The starting design was a 91-residue minibinder set against a peptidase inhibitor family I36 protein from Actinomycetes, which it met with its third and fourth helices and the loop between them. All structures and binding effects described here were computational predictions, and none was measured experimentally.

Target sequence: MKIKELLALGAALAAGFGVVASTTADAGSNLCDPNRVCIYTDHSFSGLLGTRGPGGGLRNVSDHSNDKMSSWENKTRQSAAWYHSANGTGTCRNMRPGTELRWVEDEHNDRLTSWRTNRGC

Starting binder sequence: SELEKLVKVLEKYKKKVRINPLKSFEKLVKNAKKYIKEANPKDAKILKKHLKILENVVEHIKEHPEDVEPDDQEQFVKILVKSLKQAIAAQ

Backbone model:
Amino acid sequence: MKIKELLALGAALAAGFGVVASTTADAGSNLCDPNRVCIYTDHSFSGLLGTRGPGGGLRNVSDHSNDKMSSWENKTRQSAAWYHSANGTGTCRNMRPGTELRWVEDEHNDRLTSWRTNRGC
Amino acid sequence: SELEKLVKVLEKYKKKVRINPLKSFEKLVKNAKKYIKEANPKDAKILKKHLKILENVVEHIKEHPEDVEPDDQEQFVKILVKSLKQAIAAQ
């Protein structure tokens, strides 16, 4: 397995620390660049829906009306939020700094209508 | 492969989406549709997923032109290039 061979080749580099798990970086976790908030239509950071820098105001998504997001990453130092309804209304869900969700959970799946990168809920 | 062709055209337009995002993303859509017609079924499935993403961007720009920020458009293209390169590498 090429990935396992790379990990074995890097074993000396990983010797002395338990952070070898960081070498299994999820391909999805590498898509969103530093200092970006990224939202996706599918779980596990698949199906890029949008990307924004921190400090952005409220925006409505288009076309698919509120109903496509399943995962997100917030690689900024600023809180962000997304909402089930337009214009920052309805249920609000936090995207805390430096965090991510591979699956927003069934209750919230496919419900994003608006989002902002300048504050949380 | 047709996946690699889409990577190349995405990279060609990476800076152009900053200047004229609508026209640039529309050209990316046209190219993706062309490559889908040429691709084997496995690649066509991946290309269709990316085509849908590109079409959504075009619709967003048309519906919310006030939300179009140059850095965001360039970063969007960078992320799509990464996505395609990961799909190519997984083959």
């Amino acid at each position: 397995m090429k990935i396992k061979e790379l990990l074995a080749l890097g074993a000396a580099l990983a010797a002395g620390f338990g952070v070898v798990a960081s070498t299994t970086a999820d391909a999805g976790s590498n898509l969103c660049d530093p200092n970006r908030v990224c939202i996706y239509t599918d779980h596990s950071f698949s199906g890029l829906l949008g990307t924004r820098g921190p400090g952005g105001g409220l925006r409505n998504v288009s076309d698919h009306s509120n109903d496509k997001m399943s995962s997100w990453e917030n690689k900024t130092r600023q809180s962000a939020a997304w909402y089930h309804s337009a214009n920052g209304t309805g249920t609000c869900r936090n995207m805390r700094p430096g965090t991510e969700l591979r699956w927003v959970e069934d209750e919230h799946n496919d419900r994003l209508t608006s989002w902002r990168t300048n504050r949380g809920c | 492969s047709e996946l690699e062709k889409l990577v190349k055209v995405l990279e060609k337009y990476k800076k152009k989406v900053r200047i004229n995002p609508l026209k640039s993303f529309e050209k990316l859509v046209k190219n993706a549709k062309k490559y889908i017609k040429e691709a084997n079924p496995k690649d066509a499935k991946i290309l269709k997923k990316h085509l849908k993403i590109l079409e959504n961007v075009v619709e967003h720009i048309k519906e919310h032109p006030e939300d179009v920020e140059p850095d965001d458009q360039e970063q969007f293209v960078k992320i799509l290039v990464k996505s395609l390169k990961q799909a190519i590498a997984a083959q």

Residues belong to the binder unless labelled as the target's. On helix 4, F76, I79 and L80 covered a largely nonpolar patch formed by target L31, L48, G50 and T51. Around it, K78 and K82 formed salt bridges with target D33, D72 with target R36, and D67, E69 and D72 with target R59. Helix 3 ran from target S46 and G47 to target S62, D63 and H64. Each trial was compared with the baseline, the best design up to that point.

## Trial 1

The edits were E63→R, D71→K and F76→Y. On helix 3, E63 had touched target S62 and hydrogen-bonded to the backbone of target D63, close to its like charge. On helix 4, D71 had grazed target R36, and F76 had covered target L48, G50 and T51. These edits yielded a far looser predicted binder, with no reliable pose. Lysine near an arginine, or a hydroxyl on a nonpolar patch, may have been costly, but the effects could not be separated.

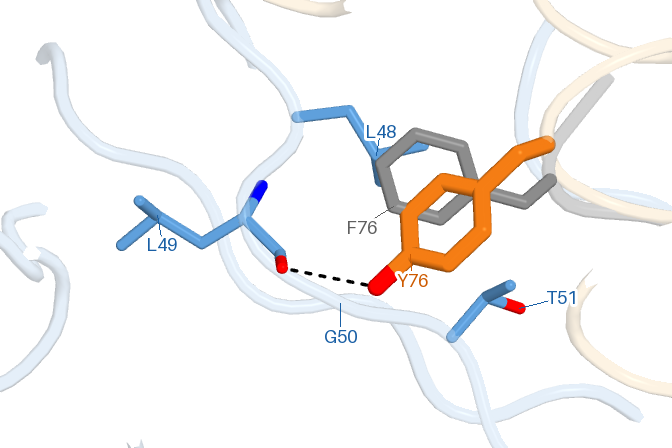
F76→Y beside target L48, G50 and T51, with the old side chain gray, the new one orange and target residues blue. The close-ups each come from a single predicted structure, whose polar contacts are dashed; a bond that most other predictions lack is treated as absent in the text.

## Trial 2

This trial combined K49→H, F76→M and L80→E. K49, on helix 3, had hydrogen-bonded to target S46, while F76 and L80 had shared target L48. Predicted binding deteriorated sharply. M76 kept the phenylalanine's partners and Q75 gained a hydrogen bond to target D33, but H49 lost its bond and E80 hardly reached the leucine. A carboxylate at the edge of a nonpolar patch was one plausible liability.

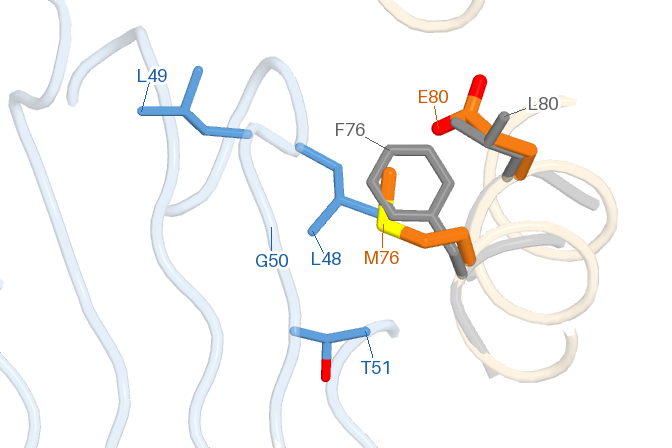
F76→M and L80→E near target L48, G50 and T51.

## Trial 3

Q75→H changed a helix 4 residue that had rested against target R36. The binder was then predicted to hold the target more tightly than the baseline did. H75 retained that contact and also lay against target D33, hydrogen-bonding to it, while I79 extended its contacts to target C32 and D33. The imidazole probably suited the site because it offered both a flat face and a hydrogen-bond donor. The edit was carried forward.

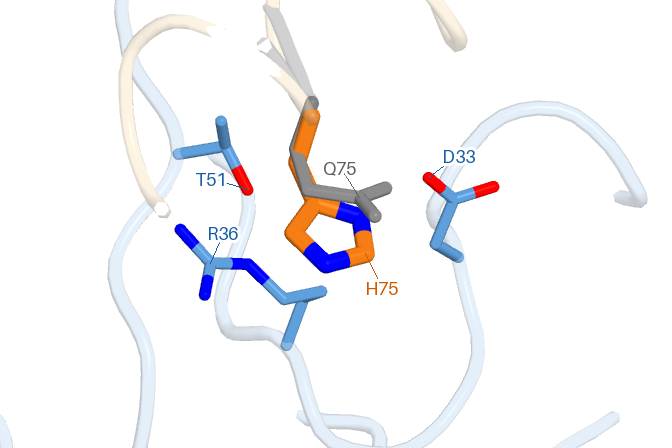
Q75→H with target D33, R36 and T51.

## Trial 4

H64→V altered a loop residue that had touched target S62, and S83→Y a helix 4 residue that had skimmed target L31. The predicted result was a large loss relative to the baseline, and the complex could not be modelled with confidence. Valine removed a polar ring, and tyrosine may have been too bulky for the serine's space, but neither was tested alone.

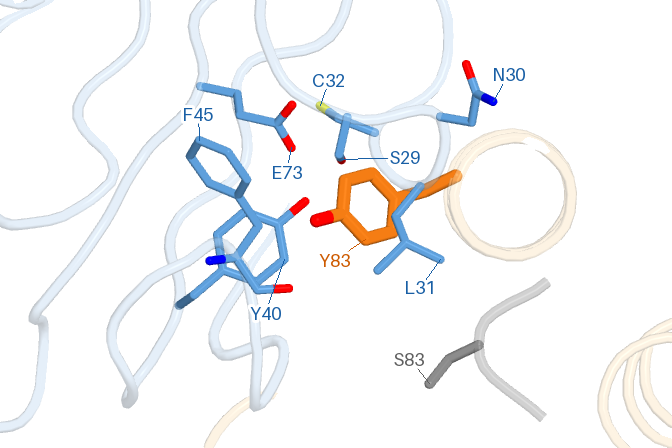
S83→Y, overlaid on the baseline pose, near target N30, L31 and C32.

## Trial 5

The edits were E63→K, D71→E and I79→M. E63 had lain by target S62 and D63, D71 at the fringe of target R36, and I79 against target L31, C32, D33, L48 and T51. Together they pushed predicted binding steeply downward, leaving no dependable pose. Flexible methionine may have fitted less well than branched isoleucine. As in trial 1, a variant with a positive residue at position 63 fared poorly despite the nearby target aspartate.

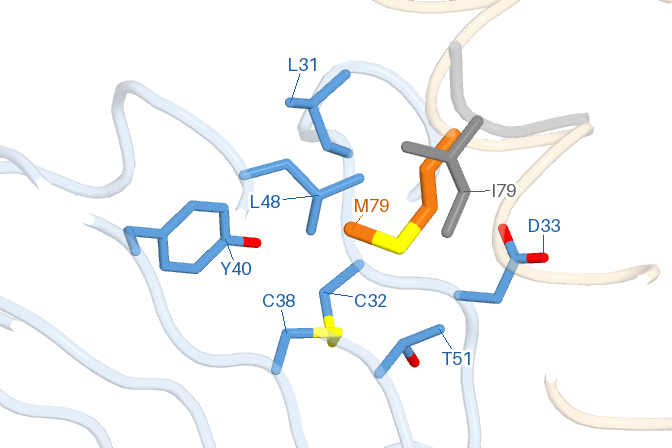
I79→M among target L31, C32, D33, L48 and T51.

## Trial 6

D67→Y changed a loop residue that lay against target R59 and hydrogen-bonded to it through its own backbone. The edit yielded a binder predicted to be about equivalent to the baseline. Y67 preserved both interactions and added a hydrogen bond to the backbone of target N60, while D72 lost contact with target R52. The backbone bond, which needs no particular side chain, may have mattered most here. The edit was not kept.

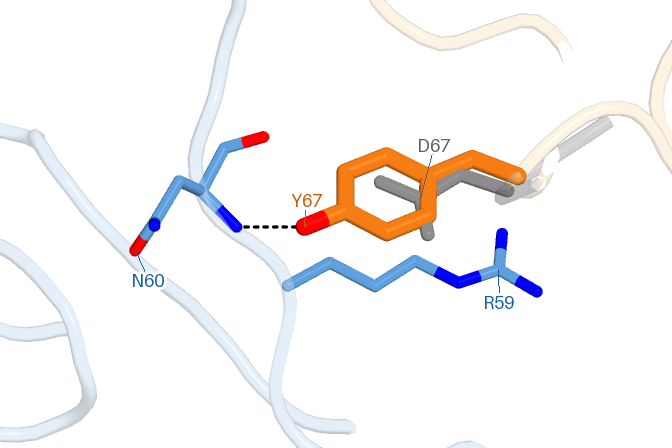
D67→Y beside target R59 and N60.

## Trial 7

H64→Y was paired with F76→N. H64 had met target S62 from the loop, and F76 had covered target L48, G50 and T51. Modelled binding deteriorated greatly, and no trustworthy pose emerged. A small polar amide was probably a poor substitute for a phenyl ring over that leucine and glycine, although the larger ring at position 64 could also have contributed.

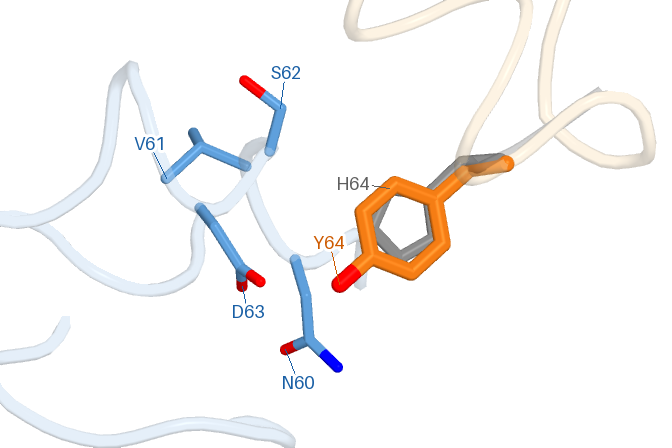
H64→Y, overlaid on the baseline pose, near target N60, V61, S62 and D63.

## Trial 8

The edits were E59→L and H75→W. E59, on helix 3, had leaned against target H64, and H75 had spanned target D33 and R36. The variant was predicted to hold the target far more loosely than the baseline did, and its placement was uncertain. The indole may have been too large to reproduce the histidine's bond to target D33, or leucine may have suited its polar surroundings poorly.

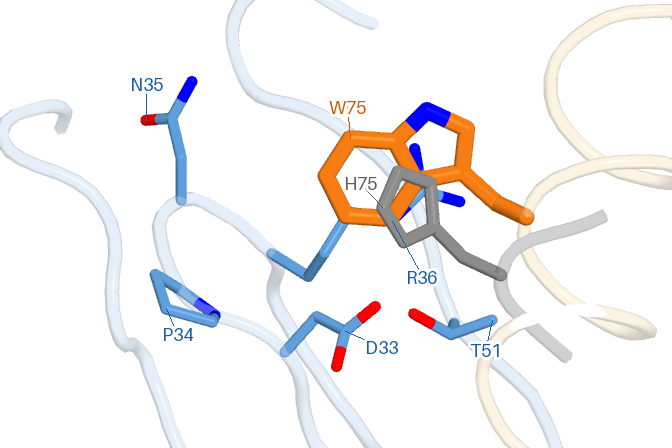
H75→W near target D33, P34, N35 and R36.

## Trial 9

E69→D shortened a loop residue that had formed a salt bridge with target R59. The prediction was a large loss relative to the baseline. D69 kept the charge but scarcely reached the arginine. In this baseline, the extra methylene of glutamate appeared necessary to span the gap.

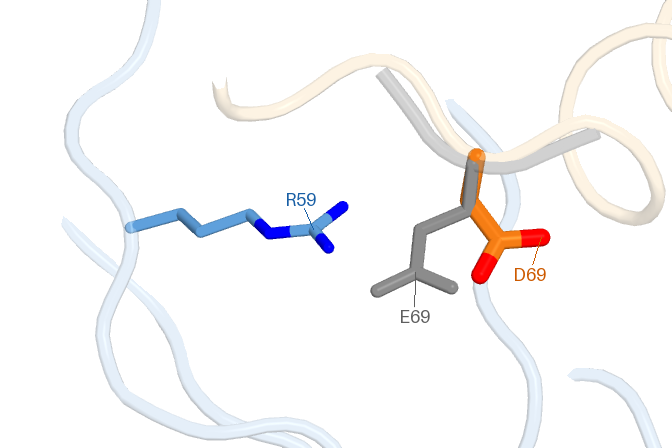
E69→D beside target R59.

## Trial 10

E69→D was combined with K82→R. E69 had paired with target R59. K82, on helix 4, had rested on target L31, hydrogen-bonded to the backbones of target N30 and L31, and formed a salt bridge with target D33. The pair pushed predicted binding downward. D69 again fell short, while R82 kept the lysine's interactions except the bond to target N30. The loss was milder than with E69→D alone, suggesting that arginine partly compensated.

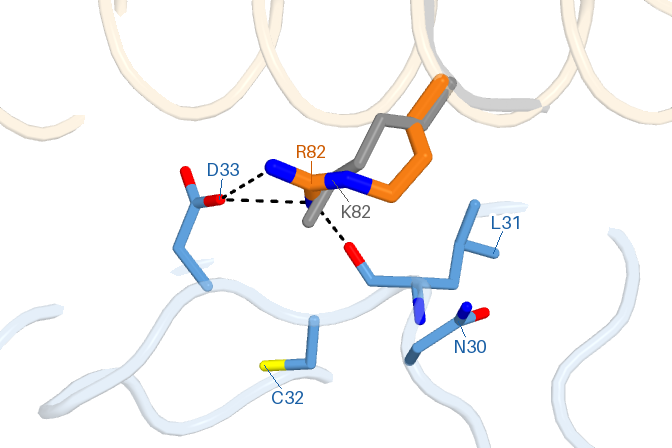
K82→R with target N30, L31, C32 and D33.

## Trial 11

K82→I replaced the lysine that had engaged target N30, L31 and D33. This edit yielded a much looser predicted binder, for which no convincing pose was found. Isoleucine can neither donate side-chain hydrogen bonds nor pair with an aspartate. Alongside the arginine result, this implied that the position needed a long, positively charged side chain, and that nonpolar contact with target L31 was insufficient.

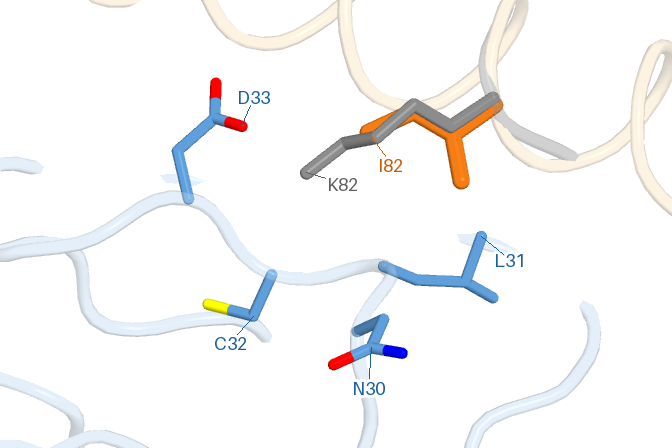
K82→I, overlaid on the baseline pose, near target N30, L31 and D33.

## Trial 12

The edits were H60→E and D67→Y. H60, on helix 3, had only brushed target N60, V61 and S62, and D67 had lain against target R59. Predicted binding improved. E60 settled against target S62, hydrogen-bonding to its backbone and side chain and to target S65, and Y67 behaved as in trial 6. I53 gained contact with target L48, and N56 bonded to target S65, while E63 and D72 lost packing against target D63 and R52, respectively.

Because D67→Y alone had been neutral on the same baseline, the gain probably came from E60, whose carboxylate suited the serine hydroxyls and backbone amide. Both edits were carried forward.

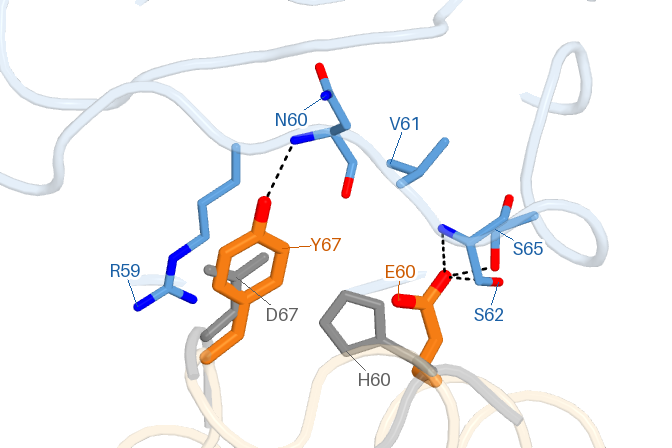
H60→E and D67→Y with target R59, N60, S62 and S65.

## Trial 13

This trial combined V57→P, E69→D and K82→R. V57, on helix 3, had made no lasting target contact, E69 had paired with target R59, and K82 had engaged target L31 and D33. The variant was predicted to hold the target more tightly than the baseline did.

Neither P57 nor D69 touched the target steadily. R82 kept the lysine's interactions and added packing and a backbone hydrogen bond at target N30. N56 exchanged its bond to target S65 for one to the backbone of target L48, and met target L49. Proline may have adjusted helix 3, but the baseline had also changed since the other two edits lost ground in trial 10, so no edit could be credited individually. All three were carried forward.

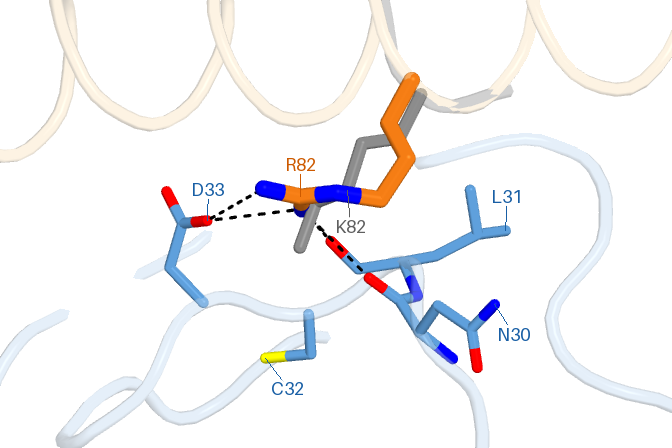
K82→R beside target N30, L31 and D33.

## Trial 14

The edits were N56→F, E60→T and F76→Y. N56 had hydrogen-bonded to target L48 and H64, E60 to target S62 and S65, and F76 had covered the nonpolar patch. The computed result was a large loss relative to the baseline. F56 touched target T41, L49, H64, S65 and K68 but formed no hydrogen bonds, and T60 hardly reached the serines. Y76 and E55 gained bonds to target T51 and H64, respectively, while I53 and I79 lost contacts. The added packing apparently could not replace the polar network of helix 3.

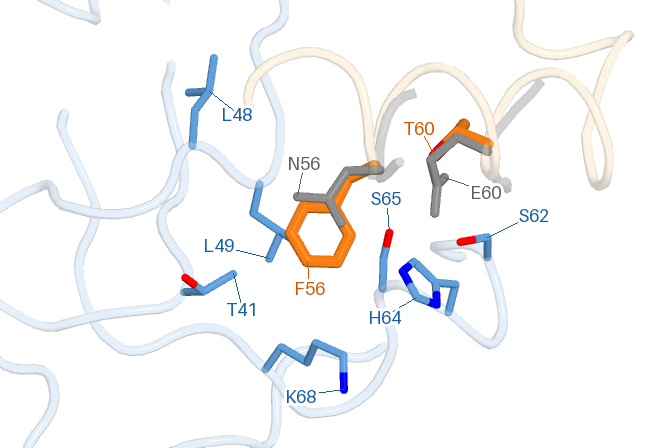
N56→F and E60→T near target L48, L49, S62, H64 and S65.

## Trial 15

Q86→M changed a helix 4 residue that had just grazed target N30 and L31. It pushed predicted binding sharply downward. M86 lay against target L31, but across the interface E60 lost its hydrogen bonds to the side chains of target S62 and S65. A small shift of the binder could have linked these changes, though the local contacts did not explain the loss.

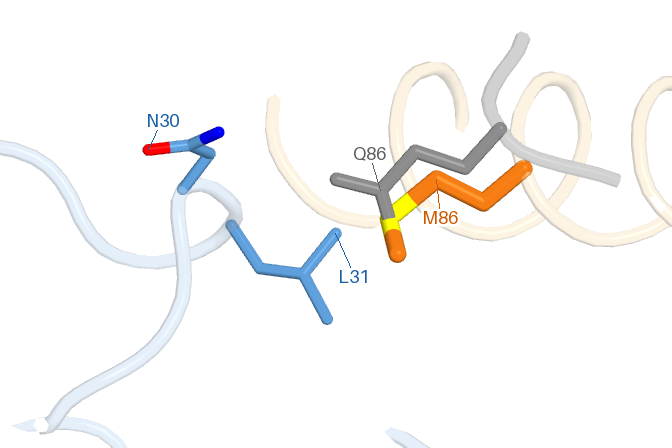
Q86→M beside target N30 and L31.

## Trial 16

Y67→N replaced the loop tyrosine that had lain against target R59 and bonded to the backbone of target N60. The edit yielded a binder predicted to match the baseline roughly. N67 lost the bond to target N60 but kept the packing and its own backbone bond to target R59. This supported the inference that the main chain did most of the work here. Y67 was retained.

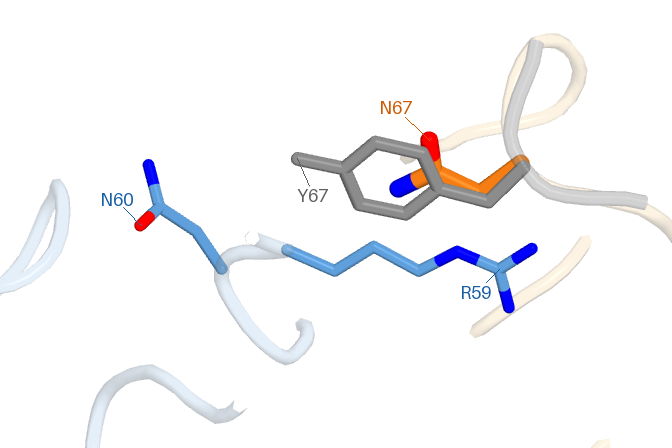
Y67→N with target R59 and N60.

## Trial 17

The edits were E55→D, Y67→H and S83→E. E55, on helix 3, had skirted target H64, Y67 had engaged target R59 and N60, and S83 had skimmed target L31. Predicted binding deteriorated markedly. D55 remained peripheral, H67 made the same contacts as N67, and E83 pressed against target L31. D72 gained a bond to the backbone of target G53, but I53 lost target G47 and L48, and I79 lost target C32. A larger, charged residue beside the leucine was a plausible but unisolated cause.

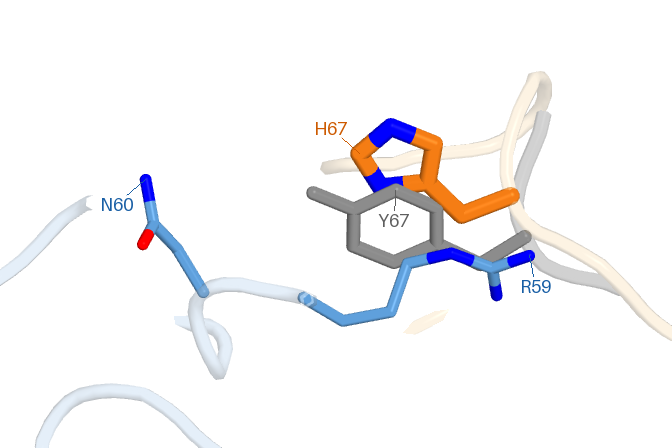
Y67→H beside target R59 and N60.

## Trial 18

This trial combined E63→K, H64→N and Y67→S. E63 had contacted target S62 and D63, H64 had bonded to the backbone of target N60, and Y67 had engaged target R59 and N60. The variant was predicted to hold the target far more loosely than the baseline did. The pose shifted: K63 met target H64 without pairing with target D63, N64 touched target S62, and S67 kept only its backbone bond. I53 moved from target G47 and L48 to target L31. Together, the edits seemed to have unseated helix 3.

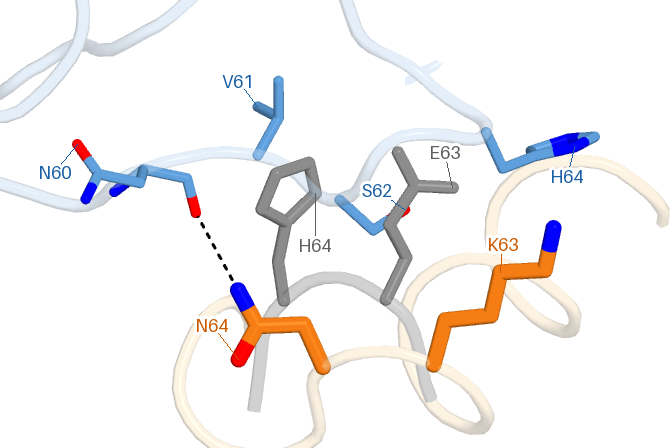
E63→K and H64→N near target N60, S62 and H64, with the old binder overlaid on the new pose.

## What the target favored

The best design came from trial 13 and carried V57→P, H60→E, D67→Y, E69→D, Q75→H and K82→R. It was predicted to bind far better than the starting design, with a confidently modelled interface.

Final binder sequence: SELEKLVKVLEKYKKKVRINPLKSFEKLVKNAKKYIKEANPKDAKILKKHLKILENPVEEIKEHPEYVDPDDQEHFVKILVRSLKQAIAAQ

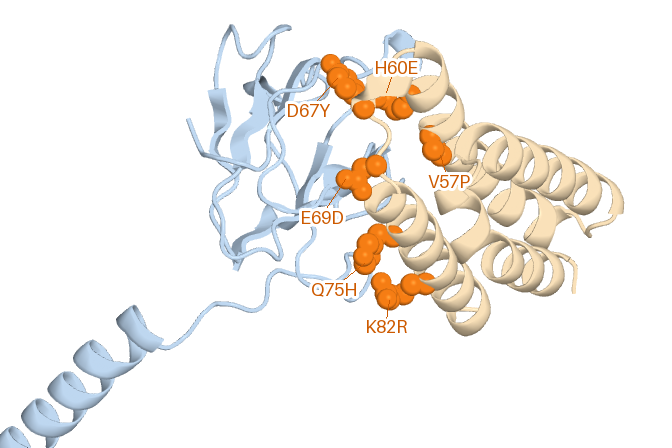
The final complex, with the target pale blue, the binder pale orange and side chains that differ from the start as orange spheres.

The predictions favored a nonpolar center, with I53, F76 and I79 around target L48, bordered by well-matched polar groups. On helix 4, these were histidine at 75 between target D33 and R36, a long cation at 82 for target D33 and the neighboring backbone, and D72 paired with target R36 and R59. On helix 3, they were glutamate at 60 for target S62 and S65, and asparagine at 56 for target H64 and the backbone of target L48. Position 67 accepted aspartate, tyrosine or asparagine, probably because it bonded to target R59 through its backbone.

The predictions disfavored isoleucine at 82 and methionine at 86, and tolerated a shorter acid at 69 only alongside other changes. Variants with a cation at 63, a replacement for H64 or F76, an acid at 80, or a larger residue at 83 all fared poorly, although those edits were never tested alone. Extra nonpolar contact was not favored when it came at the expense of the surrounding hydrogen bonds and salt bridges.